The starting design is a nanobody (VHH) directed at a helix-turn-helix transcriptional regulator from Gammaproteobacteria. Every structure and every verdict on binding here comes from computation, with no experimental measurement behind it.

Target sequence: MATLTTNIRFIRLPEVIRTSGLSRSQIYRLCASGHFPQSVKLGEATAAWVEAEIQQWCAAQVAARNEQEAA

Starting nanobody: EVQVVESGGGLVQPGGSLRLSCAASGFSDSFSDYAIGWYRQAPGNQHERVAIIFFNFKTLYPDSVKGRFTISRDNAKNTGYLQMNSLKSEDTAVYYCAALGSEDSGKAYWGQGTQVTVSS

A model of the two together, with the target as the first chain:
């Protein structure tokens, strides 16, 4: 059984775009306003996102839609 | 199977505070692997997400509640919390907790909701 800390994966912006369906500009705008997971700075010019945060954010978006449809 | 039960709702005056609880059980894996989301729905409106706390304790809030609501979790008790301060009449809604997985196509486990009413 793995813990969350032993299984962290980082993904870069192209994969974040593919996973979330958001454009580059939408991702940066949402990050700046605090509505999307913040990137992690891996080096001076290297930013990545924690994959599980992106997946959970996406699950939260789908959950809201599905509840509306079930009503 | 995963079950989620909300509690702590009630009637409160504007400017008041409430703390909601989200008790979860039935995980075949671990509660600590899930995000916990709080949502609300007022009559005639769509669901609004008011807080999310990720598996690693990072949080997001919409502007409508930022600074007033605080989400937290206690993984030892399989419980999430929503502390609501400086409540306004527009916060009146049924509040729902959801446990949110990260792998199975965004599967969510919902509670039945708890009513929060802010009225003088």
């Amino acid at each position: 059984m793995a813990t969350l800390t032993t299984n962290i994966r980082f993904i870069r912006l192209p994969e974040v775009i593919r996973t979330s369906g958001l454009s580059r500009s939408q991702i940066y705008r949402l990050c700046a306003s605090g509505h999307f997971p913040q990137s992690v700075k891996l080096g001076e010019a290297t930013a990545a996102w924690v994959e599980a945060e992106i997946q959970q954010w996406c699950a939260a978006q789908v959950a809201a839609r599905n509840e509306q449809e079930a009503a | 199977e995963v079950q989620v039960v909300e509690s702590g709702g009630g009637l409160v005056q504007p400017g008041g505070s409430l703390r909601l609880s989200c008790a979860a059980s039935g995980f075949s894996d671990s509660f600590s692997d899930y995000a916990i989301g709080w949502y609300r729905q007022a009559p005639g409106n769509q669901h609004e997400r008011v807080a999310i706390i990720f598996f690693n304790f990072k949080t997001l809030y919409p502007d409508s509640v930022k600074g007033r609501f605080t989400i937290s979790r206690d993984n030892a008790k399989n419980t999430g919390y929503l502390q609501m301060n400086s409540l306004k009449s527009e916060d009146t809604a049924v509040y729902y907790c959801a446990a949110l997985g990260s792998e199975d196509s965004g599967k969510a486990y919902w509670g039945q909701g708890t009513q929060v009413t802010v009225s003088s």

Residues are numbered sequentially along each chain, not by an antibody scheme. The binder's CDR2 sets Phe54 and Phe55 around the target helix bearing Glu53, Gln56 and Trp57, while its Leu60 rests on the target loop from His35 to Pro37. CDR1 and CDR3 also meet that helix, and framework side chains follow it out to target Gln68. This design is the first running best.

## Positions 33 and 102

What happens when D33N/S102E alters CDR1 and CDR3?

The calculation disfavors the variant. Binder Asp33 lay against target Leu4 and made a backbone hydrogen bond to target Gln56, which binder Ser102 also touched. The mutations move a negative charge from one loop to the other, but the variant has no reliable placement to show which change matters.

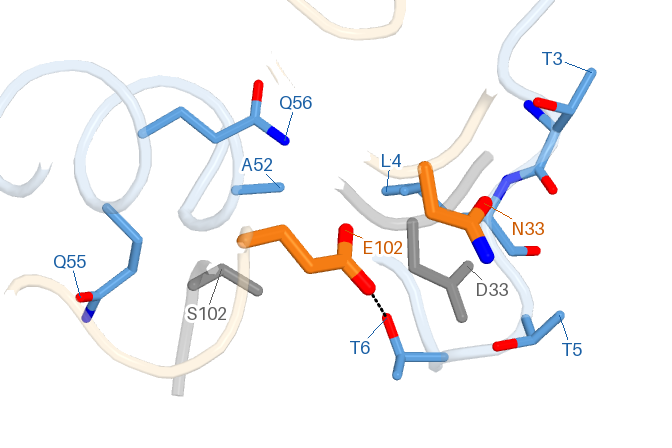
D33N/S102E, with old side chains in gray, new ones in orange, and target residues including Leu4 and Gln56 in blue. Each close-up shows one of several predicted models, with close polar atoms joined by dashes; the text goes by what most predictions agree on, which may be fewer bonds.

## Positions 55 and 106

How does F55I/G106W, in CDR2 and CDR3, fare?

It is far less likely to bind, by the model, which finds no convincing arrangement for it. Binder Phe55 sat among target Leu4, Ile8, Val50, Ala52 and Gln56, a mostly nonpolar patch that the smaller isoleucine may fill poorly. Binder Gly106 only grazed target Ala59, and a bulky tryptophan there could add its own cost.

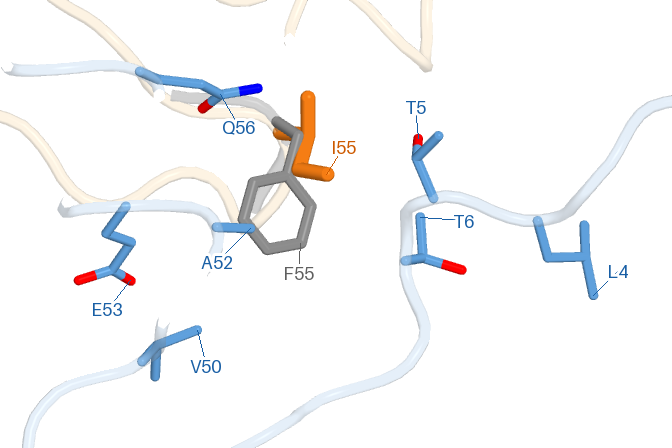
F55I with target Leu4, Val50, Ala52 and Gln56.

## Positions 35 and 55

Does A35N/F55E, in CDR1 and CDR2, help or hurt?

The pair is predicted to be very harmful, and the new contacts are uncertain. Glutamate would bring a charge to the greasy patch that binder Phe55 covered, where shedding water is probably costly. Asparagine may also crowd target Gln56, against which the binder's small Ala35 fitted.

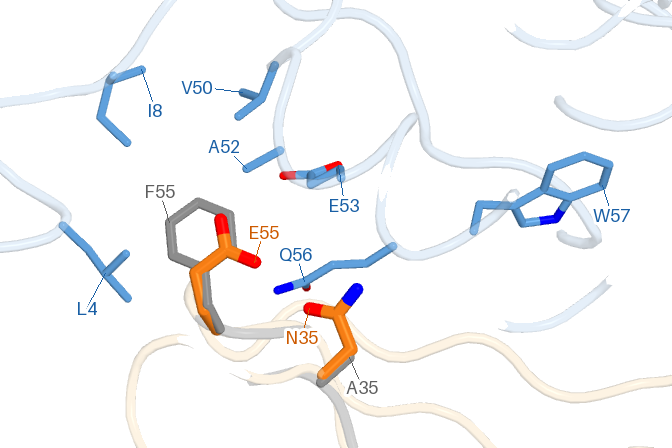
A35N/F55E laid onto the earlier design's pose, near target Leu4, Ile8, Val50 and Gln56.

## Positions 54 and 55

What follows from replacing adjacent CDR2 phenylalanines with F54L/F55R?

The variant is strongly disfavored by the calculation and cannot be placed with confidence. Binder Phe54 lay against target Pro37, Glu53, Gln56 and Trp57. Leucine lacks the flat ring that often suits proline and tryptophan, and arginine would put a charge on the neighboring nonpolar patch. Either could explain the drop.

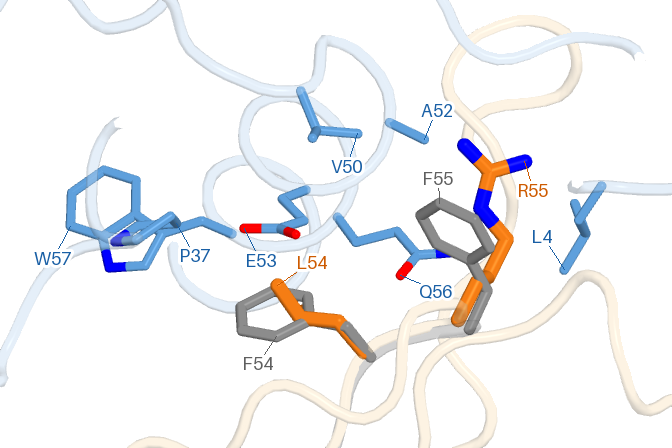
F54L/F55R overlaid on the earlier pose, with target Pro37, Val50, Gln56 and Trp57.

## Positions 54 and 61

How does the model judge F54H/Y61S, both in CDR2?

It finds binding much less likely and gives no trustworthy geometry. Histidine keeps a ring at binder position 54, but a smaller, more polar one that may suit target Pro37 and Trp57 poorly. Binder Tyr61 only brushed target Gly34 and His35, though it might support the nanobody's own structure.

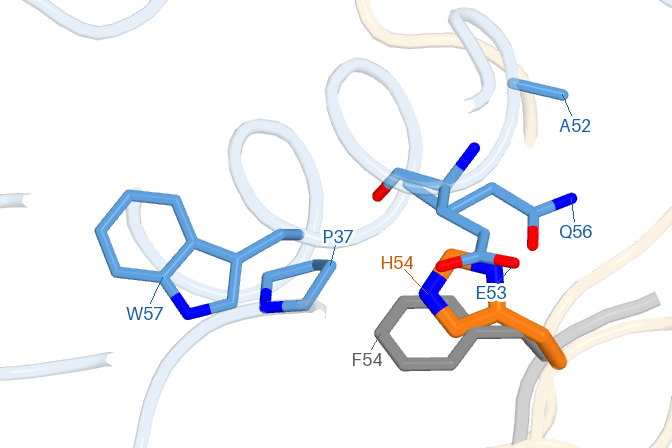
F54H superimposed on the earlier pose, beside target Pro37, Glu53 and Trp57.

## Positions 36 and 58

What is the effect of I36V/K58H, in CDR1 and CDR2?

The calculation favors it, and it becomes the running best. Binder Lys58 scarcely met target Glu53, whereas His58 lies against it and forms a hydrogen bond. Binder Ser102 also picks up target Ala52. Neither isoleucine nor valine at binder position 36 touches the target consistently, so histidine is the more visible explanation, although valine could act indirectly.

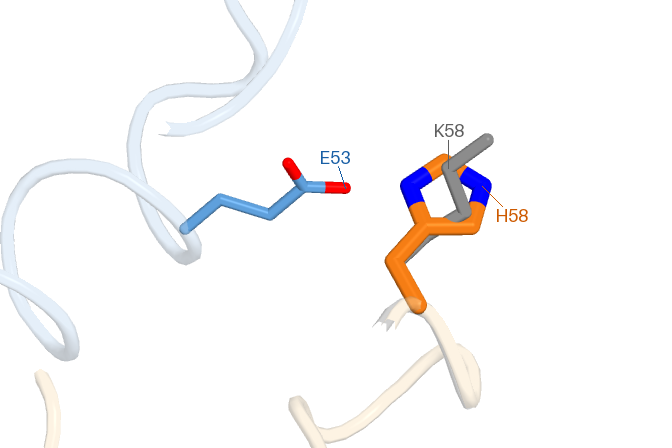
K58H next to target Glu53.

## Positions 33 and 60

With Val36 and His58 carried forward in the binder, how does D33M/L60S fare?

These mutations are predicted to be very harmful, leaving no dependable structure. In the running best, binder Leu60 covers target His35 and Phe36, and serine is probably too small and polar to do the same. Methionine may separately disturb CDR1 where it meets target Leu4 and Gln56.

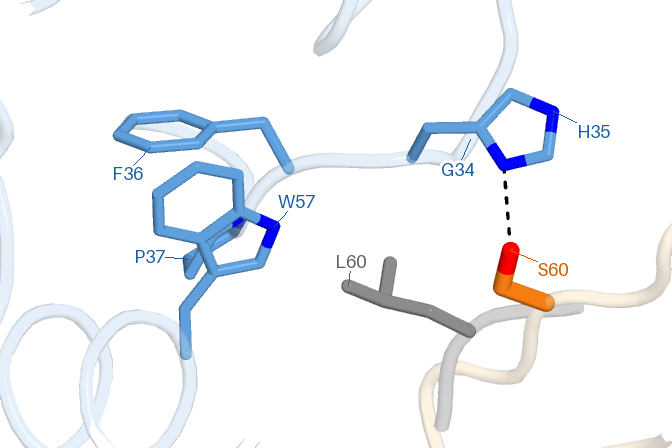
L60S with target His35, Phe36 and Pro37.

## Positions 60 and 61

What does L60H/Y61Q do at the end of CDR2?

By the model, it makes binding far less likely. A polar ring replaces the leucine that lay on target His35 and Phe36, and the binder's lightly engaged Tyr61 goes too. Poorer nonpolar packing is plausible, but the complex is too uncertain to confirm it.

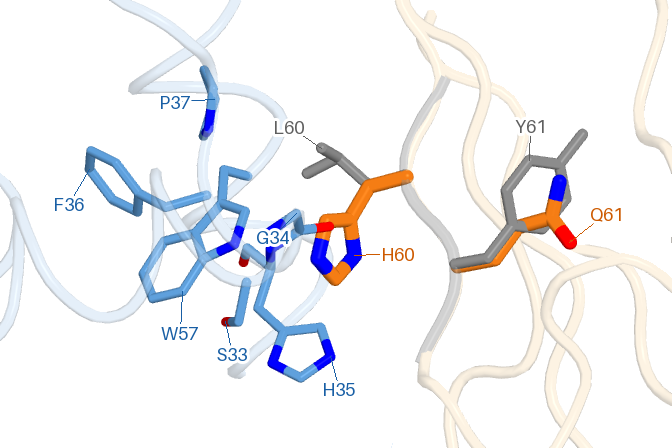
L60H/Y61Q laid onto the earlier pose, along target Gly34, His35, Phe36 and Pro37.

## Positions 60 and 100

Is L60D/L100S, which exchanges leucines in CDR2 and CDR3, a gain or a loss?

It is a large predicted loss, with no clear binding position. Binder Leu60 covered target His35 and Phe36, while binder Leu100 lay on target Ala59 and Ala60. Short polar side chains presumably give up hydrophobic contact on both the loop and the helix.

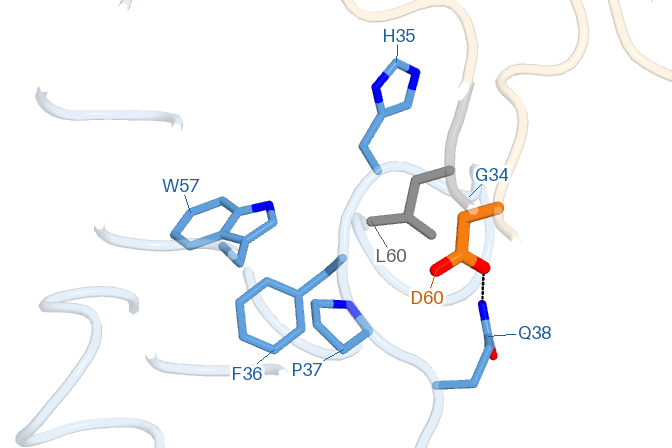
L60D near target His35, Phe36, Pro37 and Trp57.

## Positions 60 and 101

Where does L60E/G101S stand against the running best?

The calculation heavily disfavors it, and its contacts remain unresolved. Glutamate reaches further than aspartate but still offers a charge to target Phe36. Binder Gly101, in CDR3, skimmed target Gln55, Gln56 and Ala59, so a side chain there might crowd the helix or reshape the binder's loop.

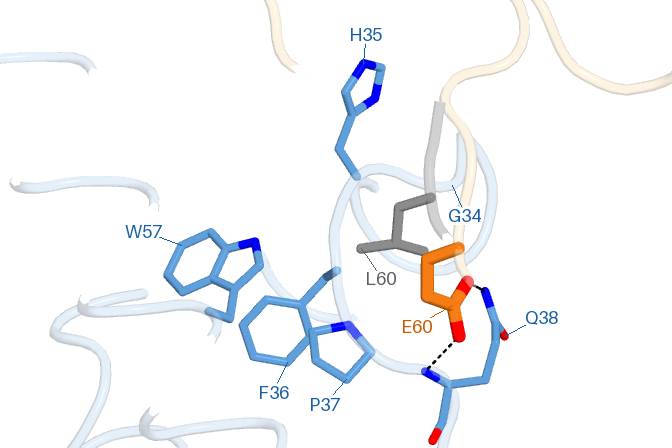
L60E beside target His35, Phe36, Pro37 and Gln38.

## Positions 54 and 58

What comes of F54Y/H58G within CDR2?

Binding becomes much less likely, by the model, and no credible placement emerges. Glycine removes the binder side chain that hydrogen-bonded to target Glu53. Tyrosine adds a hydroxyl that may lack room or a partner near target Pro37 and Trp57. The two costs cannot be separated.

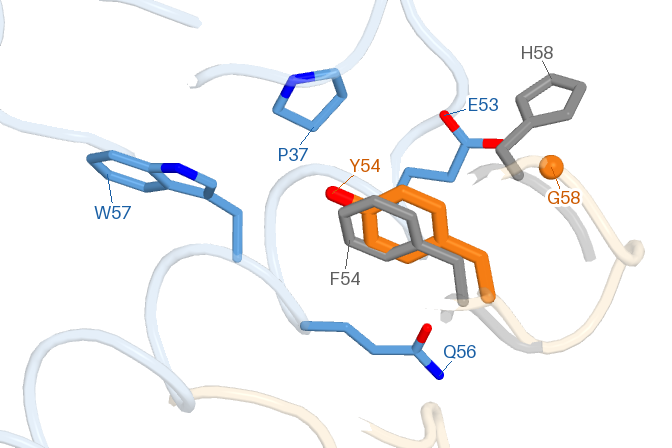
F54Y/H58G with target Pro37, Glu53, Gln56 and Trp57.

## Positions 56 and 58

How does the CDR2 pair N56T/H58R compare?

It is predicted to be helpful, and both mutations enter the running best. Binder Thr56 keeps asparagine's hydrogen bond and packing with target Glu53. The longer, positive Arg58 of the binder forms a salt bridge with that glutamate, reaches target Pro37 and Gln38, and hydrogen-bonds to the latter's backbone. This wider reach may contribute, as may a new hydrogen bond from binder Asp33 to target Thr6.

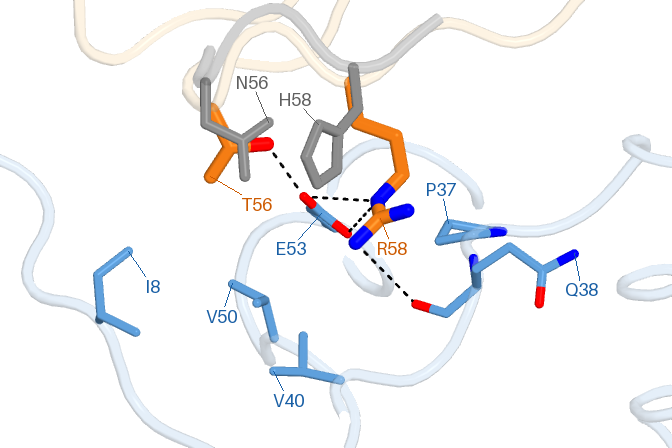
N56T/H58R among target Pro37, Gln38, Val50 and Glu53.

## Positions 58 and 60

What does R58F/L60E do to this running best?

The result is strongly disfavored by the calculation. Binder Phe58 still touches target Pro37 and Gln38, but its ring supplies neither the salt bridge nor the hydrogen bond. Binder Glu60 trades packing on target Phe36 for a bond to its backbone and contact with target His35, while binder Asp33 loses target Thr6. The new contacts apparently fail to repay these losses.

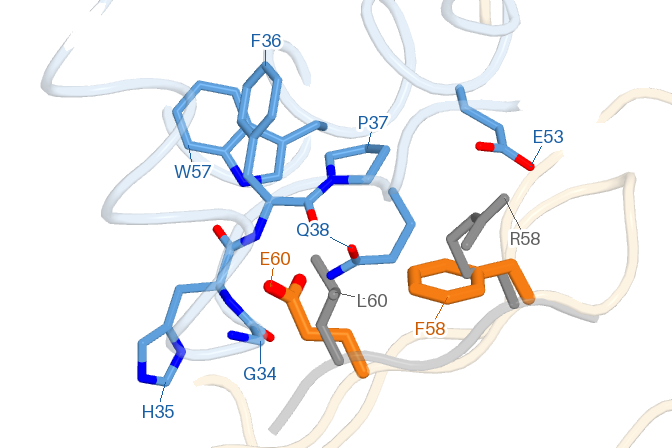
R58F/L60E with target His35, Phe36, Gln38 and Glu53.

## Positions 54 and 55 again

How do the chemically milder exchanges F54Y/F55M fare?

They are predicted to be very harmful. Binder Tyr54 loses target Trp57. Binder Met55 keeps target Thr6 and Ala52 but gives up Ile8, Val50 and Gln56, including the backbone hydrogen bond to Gln56. Binder Arg58 also stops lying against target Pro37 and Gln38, suggesting that the shape of the phenylalanine pair helps seat CDR2.

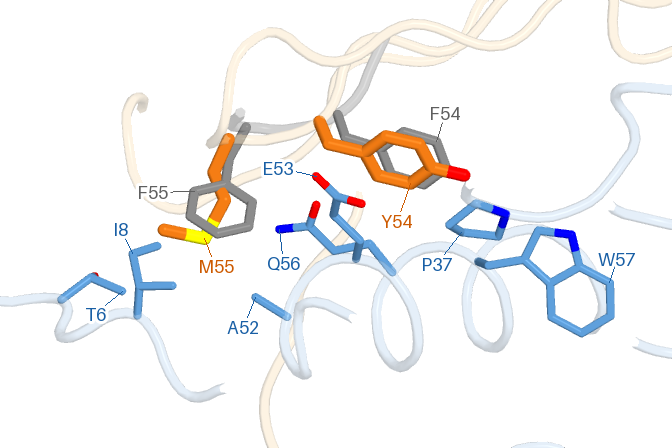
F54Y/F55M near target Thr6, Ile8, Pro37, Gln56 and Trp57.

## Positions 58 and 60 again

What happens with the smaller side chains of R58N/L60T?

The variant is less likely to bind, by the model. Binder Asn58 hydrogen-bonds to target Glu53 but lacks the salt bridge and the reach to target Pro37 and Gln38. Binder Thr60 does contact target His35 and Phe36, while binder Phe55 loses its packing against target Gln56. Threonine's partly nonpolar surface might help explain why this setback is milder than the earlier ones involving binder Leu60.

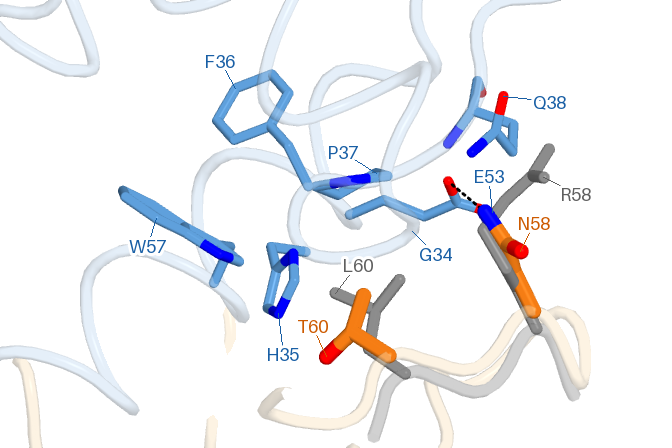
R58N/L60T beside target His35, Phe36, Gln38 and Glu53.

## Positions 58 and 103

Does R58H/E103L, in CDR2 and CDR3, help or hurt?

The calculation favors it, making it the running best. Binder His58 retains arginine's contacts with target Pro37, Gln38 and Glu53, including the bond to the Gln38 backbone, but has no salt bridge. Binder Leu103, like the glutamate before it, only grazes target Gln55. These contacts do not explain the gain, though they suggest that the salt bridge is dispensable.

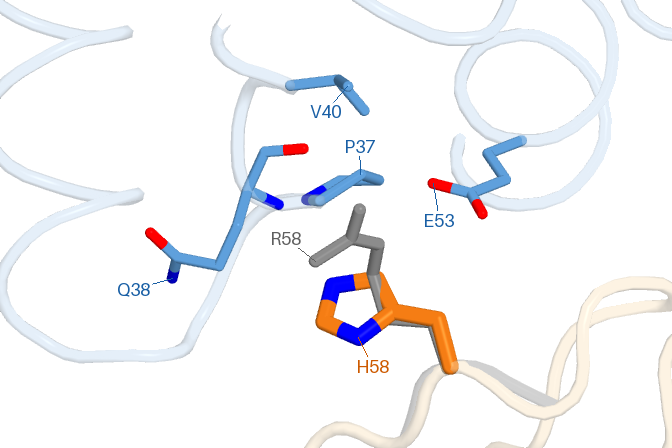
R58H with target Pro37, Gln38, Val40 and Glu53.

## Positions 56 and 102

What is the effect of trimming CDR2 and CDR3 side chains with T56S/S102G?

By the model, binding is more likely, so both mutations are carried forward. Binder Ser56 keeps the hydrogen bond to target Glu53 without threonine's packing, and binder Gly102 gives up contact with target Gln55 and Gln56. Elsewhere, binder Arg49 gains target Ala60 as binder Phe55 loses target Thr6. Smaller residues may let the nanobody settle differently, but the contacts offer no clear cause.

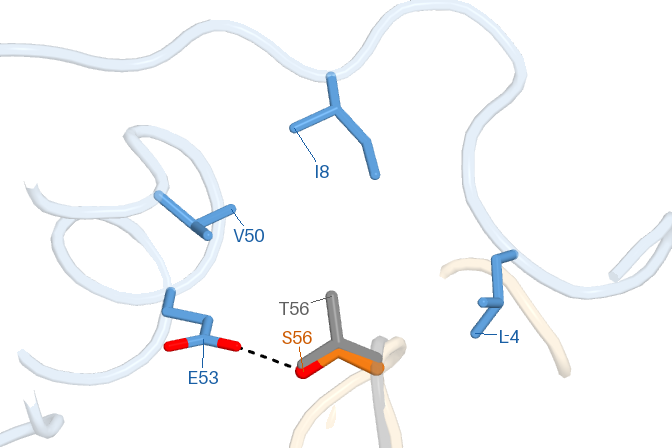
T56S near target Leu4, Ile8, Val50 and Glu53.

## Positions 56 and 101

How does the running best respond to S56N/G101S?

The pair is predicted to do considerable harm. Binder Gly101 now makes a backbone hydrogen bond to target Gln56, and serine loses it. Binder Asn56 still bonds to target Glu53, while binder His58 switches its hydrogen bond from the target's Gln38 backbone to that glutamate. Binder Phe55 gains target Ile8, but binder Arg49 leaves target Ala60. The lost backbone bonds may matter most, though neither mutation is tested alone.

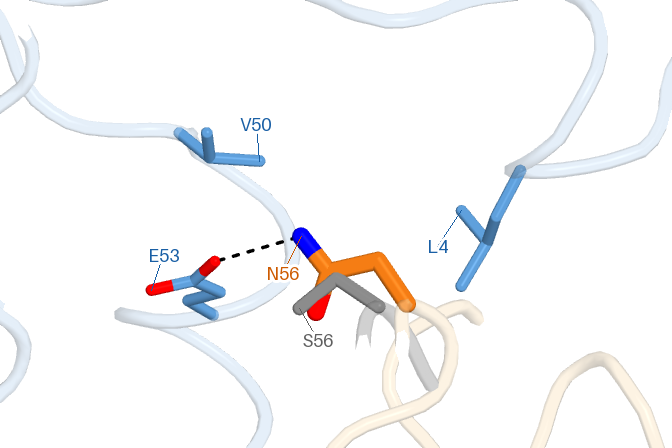
S56N with target Leu4, Val50 and Glu53.

## Positions 54 and 101

What does the calculation make of F54L/G101A?

It disfavors the variant, and the running best stands. Binder Leu54 keeps target Pro37 and Glu53 but misses Gln56 and Trp57, and binder Ala101 lacks glycine's backbone bond to target Gln56. The binder's Leu60, Tyr61 and Asp63 all gain contact with target His35, which seemingly cannot offset the losses along the helix.

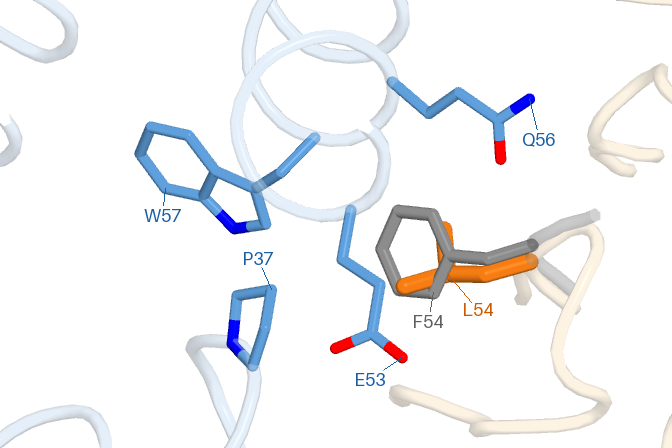
F54L beside target Pro37, Glu53, Gln56 and Trp57.

## What this target wants

The best design overall is the one produced by T56S/S102G. It differs from the start by I36V/N56S/K58H/S102G/E103L, is far more likely to bind by the model, and has a confidently predicted interface.

Its sequence: EVQVVESGGGLVQPGGSLRLSCAASGFSDSFSDYAVGWYRQAPGNQHERVAIIFFSFHTLYPDSVKGRFTISRDNAKNTGYLQMNSLKSEDTAVYYCAALGGLDSGKAYWGQGTQVTVSS

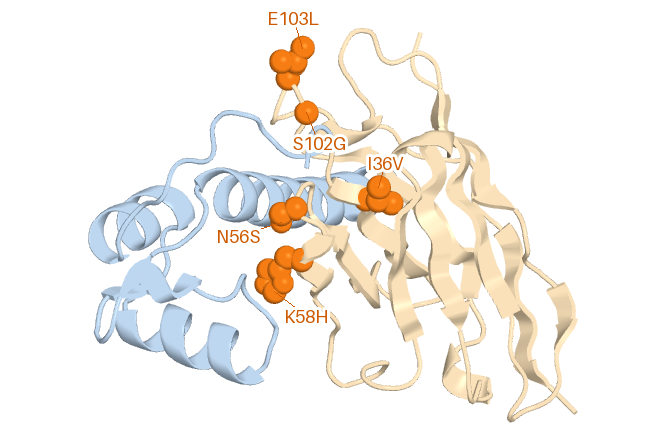
The whole final complex, with the target in pale blue, the binder in pale orange, and side chains that differ from the start as orange spheres.

The predictions favor a hydrophobic center in CDR2. Binder Phe54 lies against target Pro37, Glu53, Gln56 and Trp57, binder Phe55 covers target Leu4, Val50 and Ala52, and binder Leu60 rests on target Phe36 and Pro37. Beside these, they favor a small hydrogen-bonding residue at binder position 56, serine or threonine, facing target Glu53. At binder position 58 they favor histidine or arginine, which can touch that glutamate while bonding to the backbone of target Gln38.

In CDR3, the favored design has glycines at positions 101 and 102, and target Gln56 is held by backbone hydrogen bonds with binder Asp33, Phe55 and Gly101. Binder Leu100 and the framework's Tyr39, Gln46, His47, Arg49 and Trp110 cover the target helix from Ala60 to Gln68, although those framework residues are never varied.

Because the mutations come in pairs, each single-position preference is an inference. With that limit, the predictions argue against replacing either of the binder's central phenylalanines, even with a similar residue, against polar or charged side chains at its position 60, and against adding a side chain at its Gly101.